Q: What is the target, and where does the antibody sit on it?

A: The target is NAD kinase (nadK) from Syntrophomonas wolfei subsp. wolfei. The site spans several strands and neighbouring loops, mixing charged, polar and hydrophobic side chains. Every structure and binding effect discussed here is inferred by computation, not measured.

Q: The target sequence is: MKIILVNNRFKENTEKKAQEIAGQLSALNVEVIIDNGLDEPYAGTVDFIMVLGGDGTMLRAARRYGQRAIPVLGVNMGTVGFLSNIEINELAEYLPLILREEYSLEARMMLEVAVFQQQSLLTRVFCLNELLLRSNSPRMLSFALEISGQKLEPYRGDGLIVSTTTGSTAYSLSAGGPIADPQLDAFIVTPVASHIINKRPLVVSPEREISLHLLEEREAIIGIDGQIKMDFGAENRVLIKRAPHPLLMVNLKAKPFFTSIDRSLQRQ

The starting antibody Fv is: VH: QVQLVESGGGVVQPGRSLRLSCTASGFTFSSYGVHWVRQAPGKGLEWVAAISYEGSNKYYAESVKGRFTISRDNSKNILFLQMDSLRLEDTAVYYCAKDRIYYKGSFYGMDVWGQGTLVTFSS VL: DIQMTQSPSSVSASVGDRVTITCRASQGIKSWLAWYQQKPGKAPKLLIYAASSLQSGVPSRFSGSGSGSDFTLTISSLQPEDFATYYCQQDNYFPLTFGGGTKVEHK

Modelled complex:
């Protein structure tokens, strides 16, 4: 059995804890690859991914490994979040179940984001929470949104968020979007400081193709999961689709989503 | 320099066929939707047809549907309009025009136009 | 088909005048309306797209406004080169349709 341990080297104690867990697993004849974010994603075959940390570390793991159909377990290291399943002090209790593959999986939709300059593909990335388009200057943006080839009313304002249902509790929520059950597959399209009266958040079928481009020359940024930033200008376009594979999240311990909402939002 | 040049206009008899061409240069033709627009002498503009950048989506005005066929050859940077069953009301200068934004699914304005080619009829 | 109605069909104006041309769609087209200028013997030139966005290279004395069904092109201070015919066009629904034109001519 081969496992990737994903940690965040910039969080105190996560690197030390990752080494301790790797030692415990090695003593059980489990091959361990540590991914602390510094190197390229591990390209070889693995059976399981264990994420040590909060939602931010899970987002990076999802972008790196989410399309490979590998079970991913979130292990909380002290900060309350939406994407962890067990606490670090429970790991020893659940480890036999992990090794016997006795767990259920919950599929979480991901976005496939393709950014172009004119006709050339600049990059393709996958994300778990959202794409953000926002102004990078004091001036507002004027931009077009197409859904499956149909032009909506032009957007004018600070930007736009296209999120998954998992991302509905992240930036989309702060911008006025709804909380969505992460078991649903959908896009949530949330305007950011729209100057157009009646621009409301939209919930859109995951079968749709969403595209964005600027209508006027402006400095803008594309943000992915709040962790990746790219410059975006009048010669760029972004296409957003449901990713080919969902993130496969491991359930070892029942954590009802709606109970988690109350705790996580109140702690903010 | 971004340029569109129409050709193939001329004098024809009603009921016959004619094929117009539009040669593009100075931009990546295969990245843009393109249109045909016509203008009868002394009259206003009439949109005729459009084709998506890859050629898979084609759109027609009702007045030409079933008689005209738009197509493109992206390897040669040429837009075509095959006009069958021509009628006297098809008399016009025919312009080709480039859409301003390349994107699958829609059109956002015609920012570059050719100088036009005239189609007229003999008695 | 969306019928586009322009008003007036012609206007006599002097250099320096503020000129306003209106365009009405037979049904809502959101803000997907373009304005074109055409001089005799020439191809049309794009001025405004998406109701209010100015095409590159077009002077700032041109402005567009409106949404839904009612749209306006304004020339804030008419210049000698602005005597021409102006067309609106909707690009929300197929077939794309032009207005009948408004001729701006010397007083």
């Amino acid at each position: 059995m081969k496992i990737i341990l994903v940690n965040n080297r910039f969080k105190e104690n996560t690197e030390k804890k990752a080494q301790e867990i790797a030692g415990q697993l090695s003593a059980l004849n489990v091959e361990v690859i540590i991914d602390n974010g510094l190197d390229e994603p591990y390209a070889g075959t693995v059976d399981f991914i264990m994420v040590l940390g909060g939602d931010g570390t899970m987002l990076r793991a999802a972008r790196r490994y989410g399309q490979r159909a590998i079970p991913v377990l979130g292990v909380n290291m002290g900060t309350v979040g939406f994407l962890s399943n067990i606490e670090i002090n429970e790991l020893a209790e659940y480890l036999p179940l992990i090794l016997r593959e006795e767990y259920s999986l919950e599929a979480r939709m991901m976005l496939e984001v393709a950014v172009f300059q004119q006709q050339s593909l600049l990059t393709r990335v996958f994300c778990l929470n959202e794409l953000l388009l926002r102004s990078n200057s004091p001036r507002m943006l004027s931009f077009a949104l197409e859904i499956s080839g149909q032009k909506l009313e032009p957007y004018r304002g600070d930007g736009l968020i296209v999120s998954t249902t998992t991302g509905s509790t992240a930036y989309s929520l702060s911008a006025g979007g709804p909380i969505a059950d992460p078991q649903l597959d959908a896009f949530i399209v949330t305007p950011v400081a729209s100057h157009i009266i009646n621009k409301r958040p939209l919930v859109v079928s995951p079968e749709r193709e969403i595209s964005l481009h600027l209508l006027e020359e402006r400095e803008a940024i594309i943000g992915i999961d709040g962790q990746i930033k790219m410059d975006f200008g009048a010669e760029n376009r972004v296409l957003i689709k449901r990713a080919p594979h969902p993130l496969l999240m491991v359930n070892l311990k029942a954590k009802p989503f709606f109970t988690s909402i109350d705790r996580s939002l109140q702690r903010q | 320099q971004v340029q569109l040049v129409e050709s193939g206009g001329g004098v024809v008899q009603p009921g016959r066929s004619l094929r117009l061409s539009c040669t593009a240069s100075g931009f990546t033709f295969s990245s843009y939707g393109v249109h045909w627009v016509r203008q009868a002498p002394g009259k206003g503009l009439e949109w005729v047809a459009a084709i998506s950048y890859e050629g898979s989506n084609k759109y027609y005005a009702e007045s030409v549907k079933g008689r005209f066929t738009i197509s493109r050859d992206n390897s040669k940077n040429i837009l075509f309009l095959q006009m069958d069953s021509l009628r006297l009301e098809d008399t016009a200068v025919y312009y080709c025009a480039k859409d301003r934004i390349y994107y699958k699914g829609s059109f956002y304005g015609m920012d570059v136009w050719g100088q036009g080619t005239l189609v007229t009829f003999s008695s | 088909d969306i019928q586009m109605t322009q008003s007036p069909s012609s206007v006599s104006a002097s250099v320096g005048d503020r000129v306003t041309i209106t365009c009405r769609a037979s049904q809502g087209i959101k803000s997907w309306l373009a304005w074109y200028q055409q001089k005799p013997g020439k191809a049309p030139k794009l001025l405004i797209y998406a109701a209010s966005s100015l095409q590159s290279g077009v002077p700032s004395r041109f402005s567009g406004s409106g949404s839904g069904s009612d749209f306006t092109l304004t020339i804030s201070s008419l210049q000698p080169e602005d005597f021409a015919t102006y067309y609106c066009q909707q690009d929300n629904y197929f077939p794309l349709t032009f207005g009948g034109g408004t001729k701006v001519e010397h007083k």

How do they meet?

A: Numbering runs sequentially along each chain, and antibody residues are marked VH or VL. In CDR-H3, VH Tyr108 hydrogen-bonds to target Glu146 and lies against target Lys151, His213 and Leu215. VL Asp91 forms a salt bridge with target Lys151, CDR-L1 covers the target from Lys151 to Pro154, and CDR-H1 reaches target Gln119. This starting design is the current lead.

Q: What does VL K30H+S31N do?

A: It is predicted to impair binding severely, so the current lead stays. In CDR-L1, VL Lys30 originally hydrogen-bonds to the target Lys151 backbone and rests against target Leu152 and Glu153, while VL Ser31 hydrogen-bonds to that glutamate. The mutant cannot be placed reliably, so its contacts are unknown. Losing a positive charge and a compact hydroxyl beside an acid may be responsible.

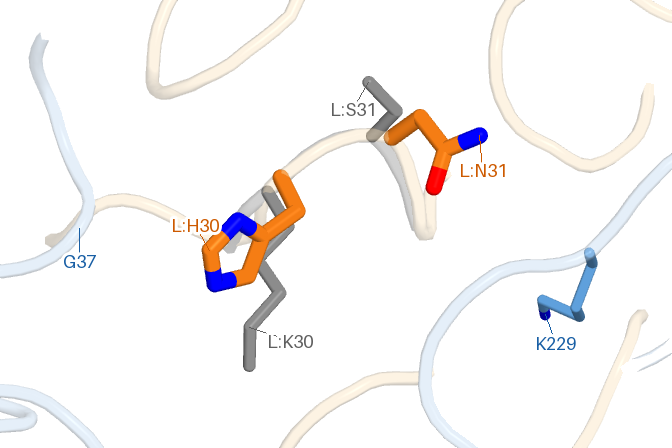
VL K30H+S31N near target Gly37 and Lys229, with the old binder overlaid on the new pose, old side chains gray, new ones orange and target residues blue. Only one of the repeated predictions is pictured each time, with dashes for its possible hydrogen bonds; the text counts only contacts that most of the models share.

Q: How about VH K104D+G105K with VL F94R?

A: The combination is predicted to be neutral and is not kept. In CDR-H3, VH Lys104 and Gly105 only graze the target. The new VH Asp104 forms a salt bridge with target Arg237, and VH Lys105 forms one with target Glu209. In CDR-L3, VL Arg94 just reaches target Gly149, where the phenylalanine has no lasting contact. However, the aspartate sits near the like-charged target Glu146, and VH Tyr103 loses its packing, which may cancel the gains.

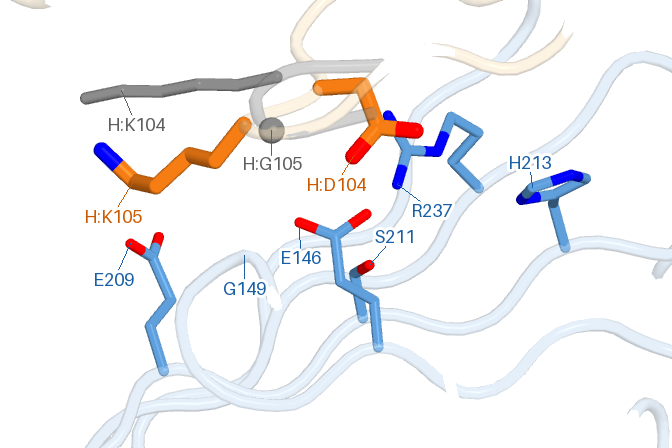
VH K104D+G105K with target Glu146, Glu209 and Arg237.

Q: And VH K104H+G105K with VL F94R?

A: This design scores about level with the current lead, which stays. VH His104 fits against target Glu146, Ser211 and Arg237 and hydrogen-bonds to target His213. VH Lys105 again pairs with target Glu209, and VL Arg94 bonds to the target Gly149 backbone. VH Tyr103 and Tyr108 give up some packing, so contacts seem to be traded as well as added.

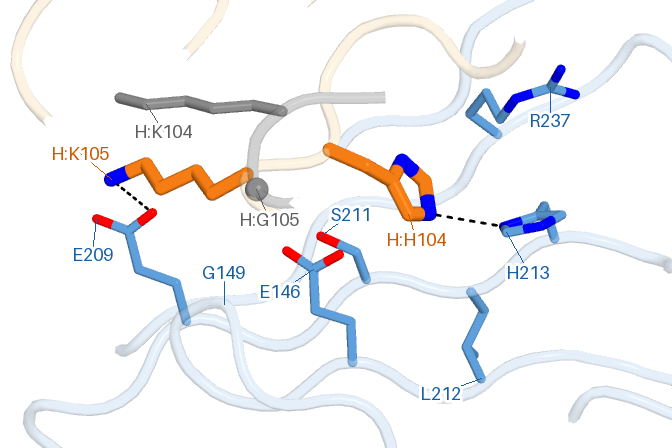
VH K104H+G105K with target Glu146, Glu209, His213 and Arg237.

Q: What happens with VH K104S and VL S53K?

A: The design comes out far ahead in the prediction and becomes the current lead. VH Ser104 hydrogen-bonds to target Glu146, which the lysine merely brushes. In CDR-L2, VL Lys53 replaces serine's hydrogen bond to target Glu216 with a salt bridge and also bonds to target Ser142. Elsewhere, VH Tyr32 engages target Gln119 and VH Tyr102 meets target Phe116, although VH Tyr103 loses packing. A small polar residue may help CDR-H3 settle, but either mutation could contribute.

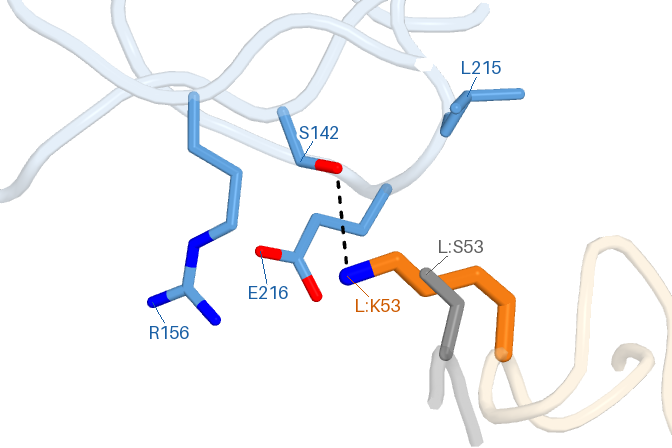
VL S53K with target Ser142, Leu215 and Glu216.

Q: What of VH S104A with VL K53S?

A: It is expected to be a weaker binder and is set aside. VH Ala104 lacks the hydroxyl that bonds to target Glu146, and VL Ser53 offers target Glu216 a hydrogen bond in place of the salt bridge. Both interactions change together, so their costs cannot be separated here.

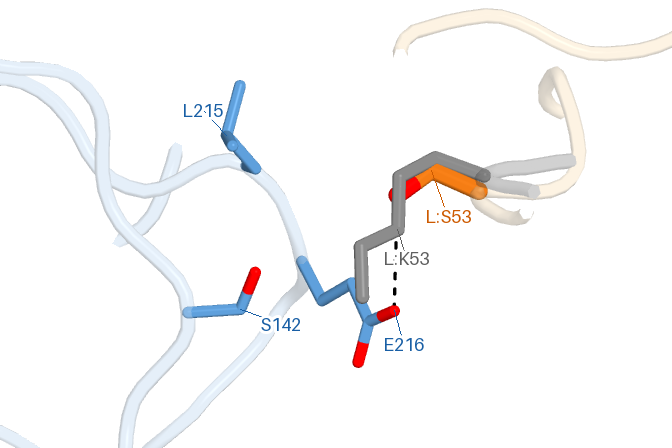
VL K53S with target Ser142, Leu215 and Glu216.

Q: How does VH G105K with VL K53S+S56T+F94R fare?

A: It is predicted to improve binding, and all four mutations enter the current lead. VH Lys105 keeps glycine's backbone hydrogen bond to target Glu146 and adds a salt bridge to target Glu209. VL Arg94 bonds to the target Gly149 backbone. VL Ser53 loses the salt bridge to target Glu216, and VL position 56 stays off the interface.

The VL lysine is therefore dispensable in this setting. VH G105K and VL F94R also appear in the neutral designs with aspartate or histidine at VH position 104, which suggests that serine suits that spot better, although VL S56T differs too.

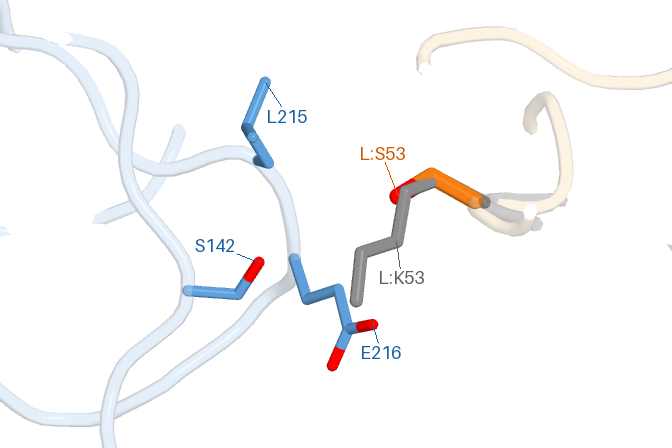
VL K53S beside target Ser142, Leu215 and Glu216.

Q: What does VH I101Q+Y102Q do?

A: It is predicted to be strongly deleterious and is dropped. VH Ile101 lies against target His213 and Arg237, while VH Tyr102 spreads across target Phe116, Gln118, Gln119 and Arg237. The glutamines still make hydrogen bonds, but their packing shrinks to target His213 and Gln118, and CDR-H1 loses contacts with target Gln119. Flexible amides probably cannot replace the branched hydrocarbon and broad ring here.

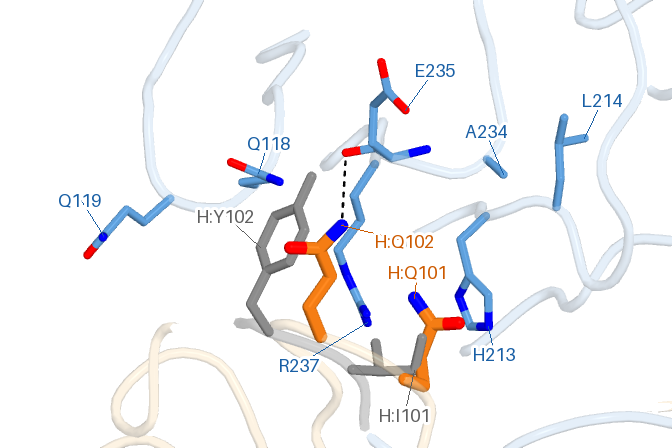
VH I101Q+Y102Q with target Gln118, Gln119, His213 and Arg237.

Q: And VH G33Y with VL T56S?

A: This scores far below the current lead, so neither is retained. Neither position makes lasting target contact before or after, so direct contacts do not explain the result. Elsewhere, VH Ile101 parts from target Arg237, VH Tyr103 leaves target Phe116, and VL Lys30 loses its hydrogen bond. A bulky ring replacing glycine may disturb the neighbouring loops.

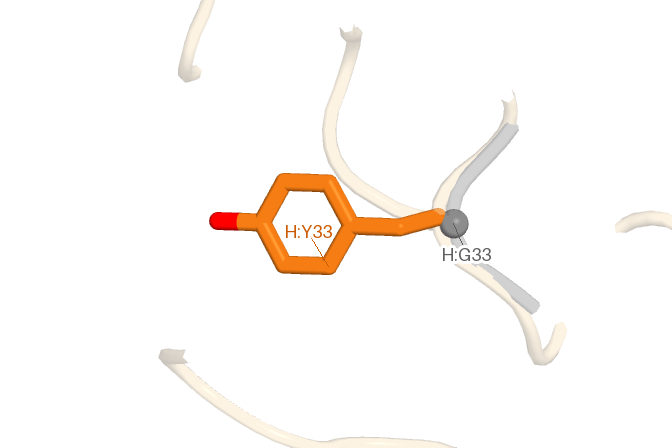
VH G33Y, with the old binder overlaid on the new pose and no target residue near enough to draw.

Q: What about VH Y103F with VL T56S?

A: It comes out slightly behind in the prediction and is not kept. VH Phe103 preserves the ring's contact with target Phe116 and Gln119 but loses the hydrogen bond to the latter's backbone, suggesting a modest role for the hydroxyl. Since VL T56S is shared with the previous design, that much larger drop probably stems from VH G33Y.

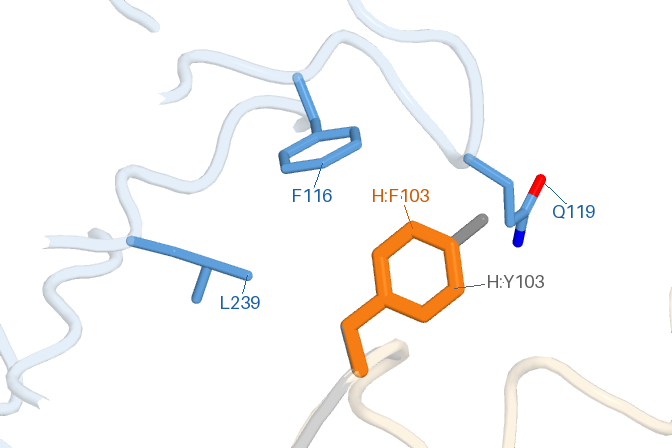
VH Y103F with target Phe116, Gln119 and Leu239.

Q: How does VH K105H+S106A with VL Y93N compare?

A: It scores slightly above the current lead and replaces it. VH His105 gives up the salt bridge to target Glu209 but retains the backbone bond to target Glu146. VH Ala106 keeps serine's contact with target Lys151 and also touches target Glu146. VL position 93 has no stable contact either way. Close fit may matter more than charge at this part of CDR-H3, though no single mutation can be credited.

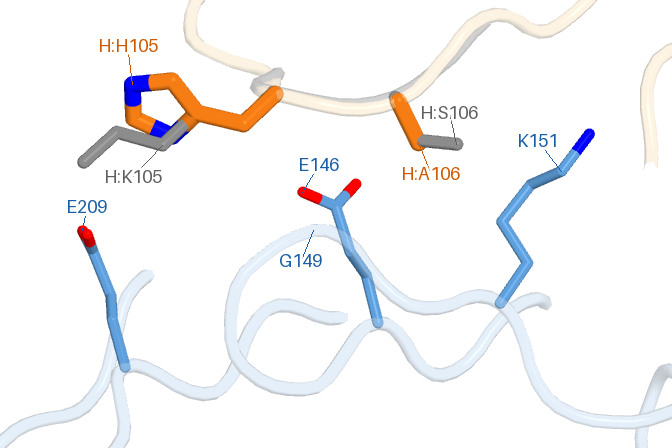
VH K105H+S106A with target Glu146, Gly149, Lys151 and Glu209.

Q: What follows from VH Y32F+G33N with VL S53F?

A: The prediction is a slightly weaker binder, and the current lead stands. VH Phe32 rests on target Gln119 as the tyrosine does, and VH Asn33, like the glycine, makes no lasting contact. VL Phe53 exchanges a hydrogen bond to the target Leu215 backbone for packing against target Ser142, Leu215 and Glu216. Meanwhile, VL Trp32 and Ala50 lose touch with that leucine, possibly offsetting the new packing.

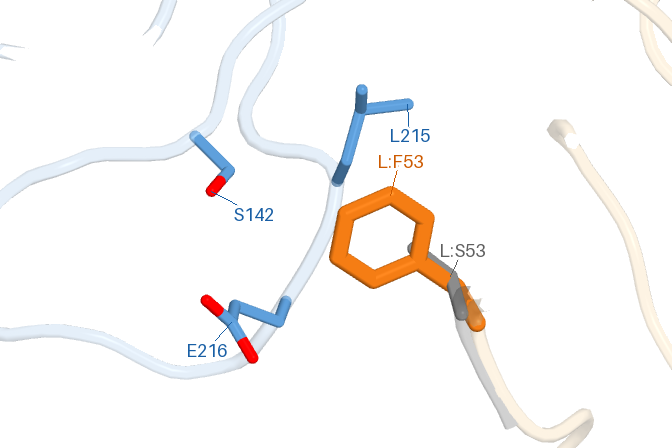
VL S53F with target Ser142, Leu215 and Glu216.

Q: And VH Y32W+I101N with VL K30S?

A: The design is predicted to impair binding greatly and is discarded. Beforehand, VH Tyr32 contacts target Gln119, VH Ile101 contacts target His213 and Arg237, and VL Lys30 contacts target Leu152 and Glu153. Afterwards there is no trustworthy pose to interpret. Earlier designs replacing VH Ile101 or VL Lys30 also fall sharply, hinting that these residues matter, but neither is changed alone.

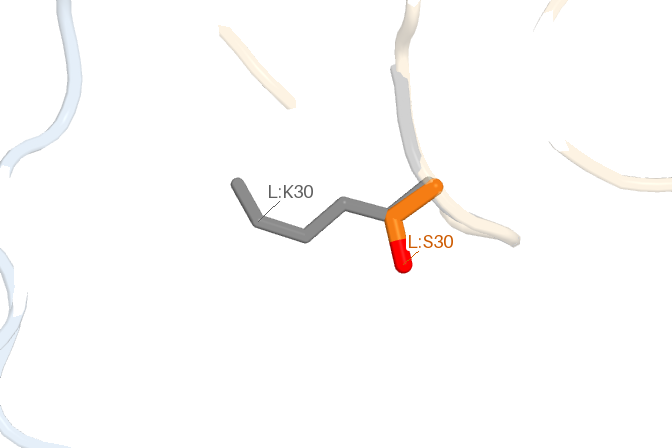
VL K30S, with the old binder superimposed on the new pose and no target residue within drawing range.

Q: What does VL S53F do alone?

A: It is predicted to be neutral, leaving the current lead in place. The ring again lies across target Ser142, Leu215 and Glu216 at the expense of serine's hydrogen bond, apparently an even exchange. This points to VH Y32F+G33N as the likelier source of the earlier slight decline.

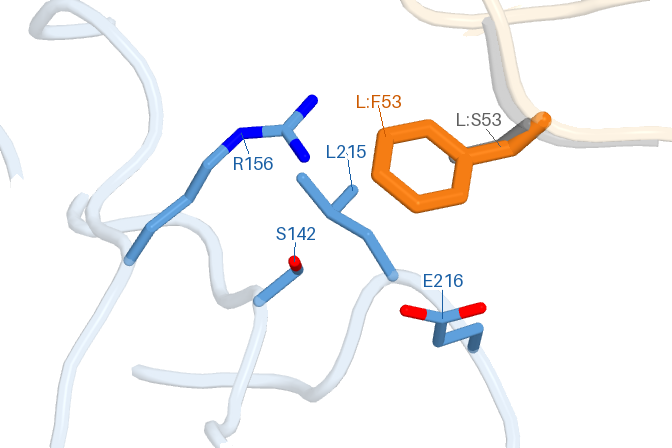
VL S53F with target Ser142, Arg156, Leu215 and Glu216.

Q: How about VL A34N+S52K+S53F?

A: Together they are predicted to be slightly beneficial, and this becomes the current lead. VL Phe53 packs as before, and VL position 34 remains without steady contact. VL Lys52, replacing a serine with no stable partner, sits near target Arg156, where like charges would normally repel. These contacts do not account for the gain.

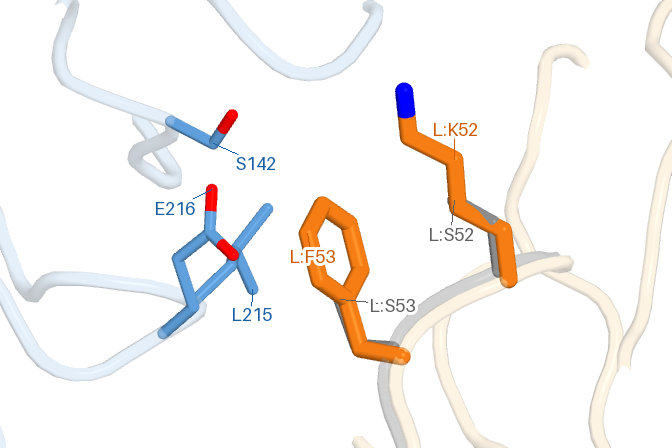
VL S52K+S53F with target Ser142, Leu215 and Glu216.

Q: What is the effect of VH S31E?

A: It scores below the current lead and is not adopted. VH Glu31 touches target Gln119 just as the serine does, but VH Tyr32 and Tyr102 lose their packing there, and VH Tyr103 loses its bond to that residue's backbone. The longer, charged side chain probably unsettles the tyrosines gathered around this loop.

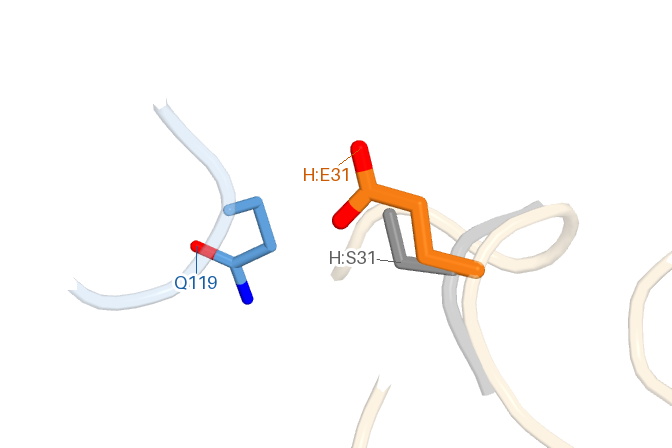
VH S31E with target Gln119.

Q: Which design is best overall?

A: It is the one carrying VH K104S+G105H+S106A and VL A34N+S52K+S53F+S56T+Y93N+F94R. It is expected to be a far stronger binder than the start, and its interface is modelled with confidence.

Its sequence is: VH: QVQLVESGGGVVQPGRSLRLSCTASGFTFSSYGVHWVRQAPGKGLEWVAAISYEGSNKYYAESVKGRFTISRDNSKNILFLQMDSLRLEDTAVYYCAKDRIYYSHAFYGMDVWGQGTLVTFSS VL: DIQMTQSPSSVSASVGDRVTITCRASQGIKSWLNWYQQKPGKAPKLLIYAAKFLQTGVPSRFSGSGSGSDFTLTISSLQPEDFATYYCQQDNNRPLTFGGGTKVEHK

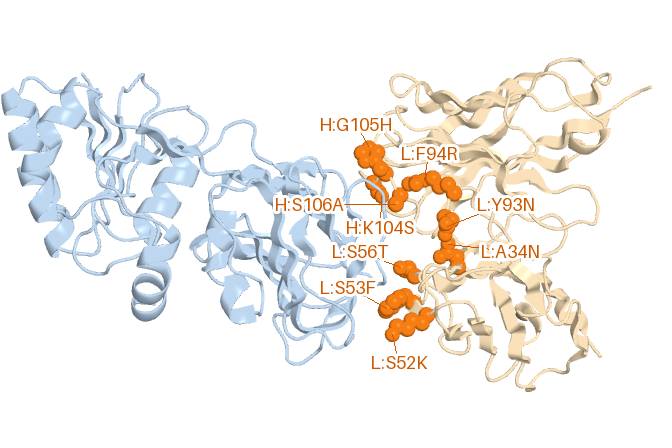
The whole final complex, with the target pale blue, the binder pale orange and side chains that differ from the start as orange spheres.

Q: What does this target want from a binder?

A: The predictions favor a CDR-H3 with hydrophobic VH Ile101 against target His213 and Arg237, and aromatic VH Tyr102 and Tyr103 around target Phe116 and Gln119. Beside target Glu146, they favor small residues, VH Ser104 and Ala106, while VH position 105 bonds through its backbone and needs no positive charge. VH Tyr108, VL Trp32 and VL Asp91 surround target Lys151 in both the starting and final models, though no mutation tests them. VL Lys30 and Ser31 seem worth keeping beside target Glu153, VL Arg94 supplies a hydrogen bond to the target backbone, and VL position 53 accepts serine, lysine or phenylalanine.

The predictions disfavor amides at VH positions 101 and 102, a bulky ring at VH position 33, and glutamate at VH position 31. Only the last of these rests on an isolated mutation, and the others are inferred from combinations.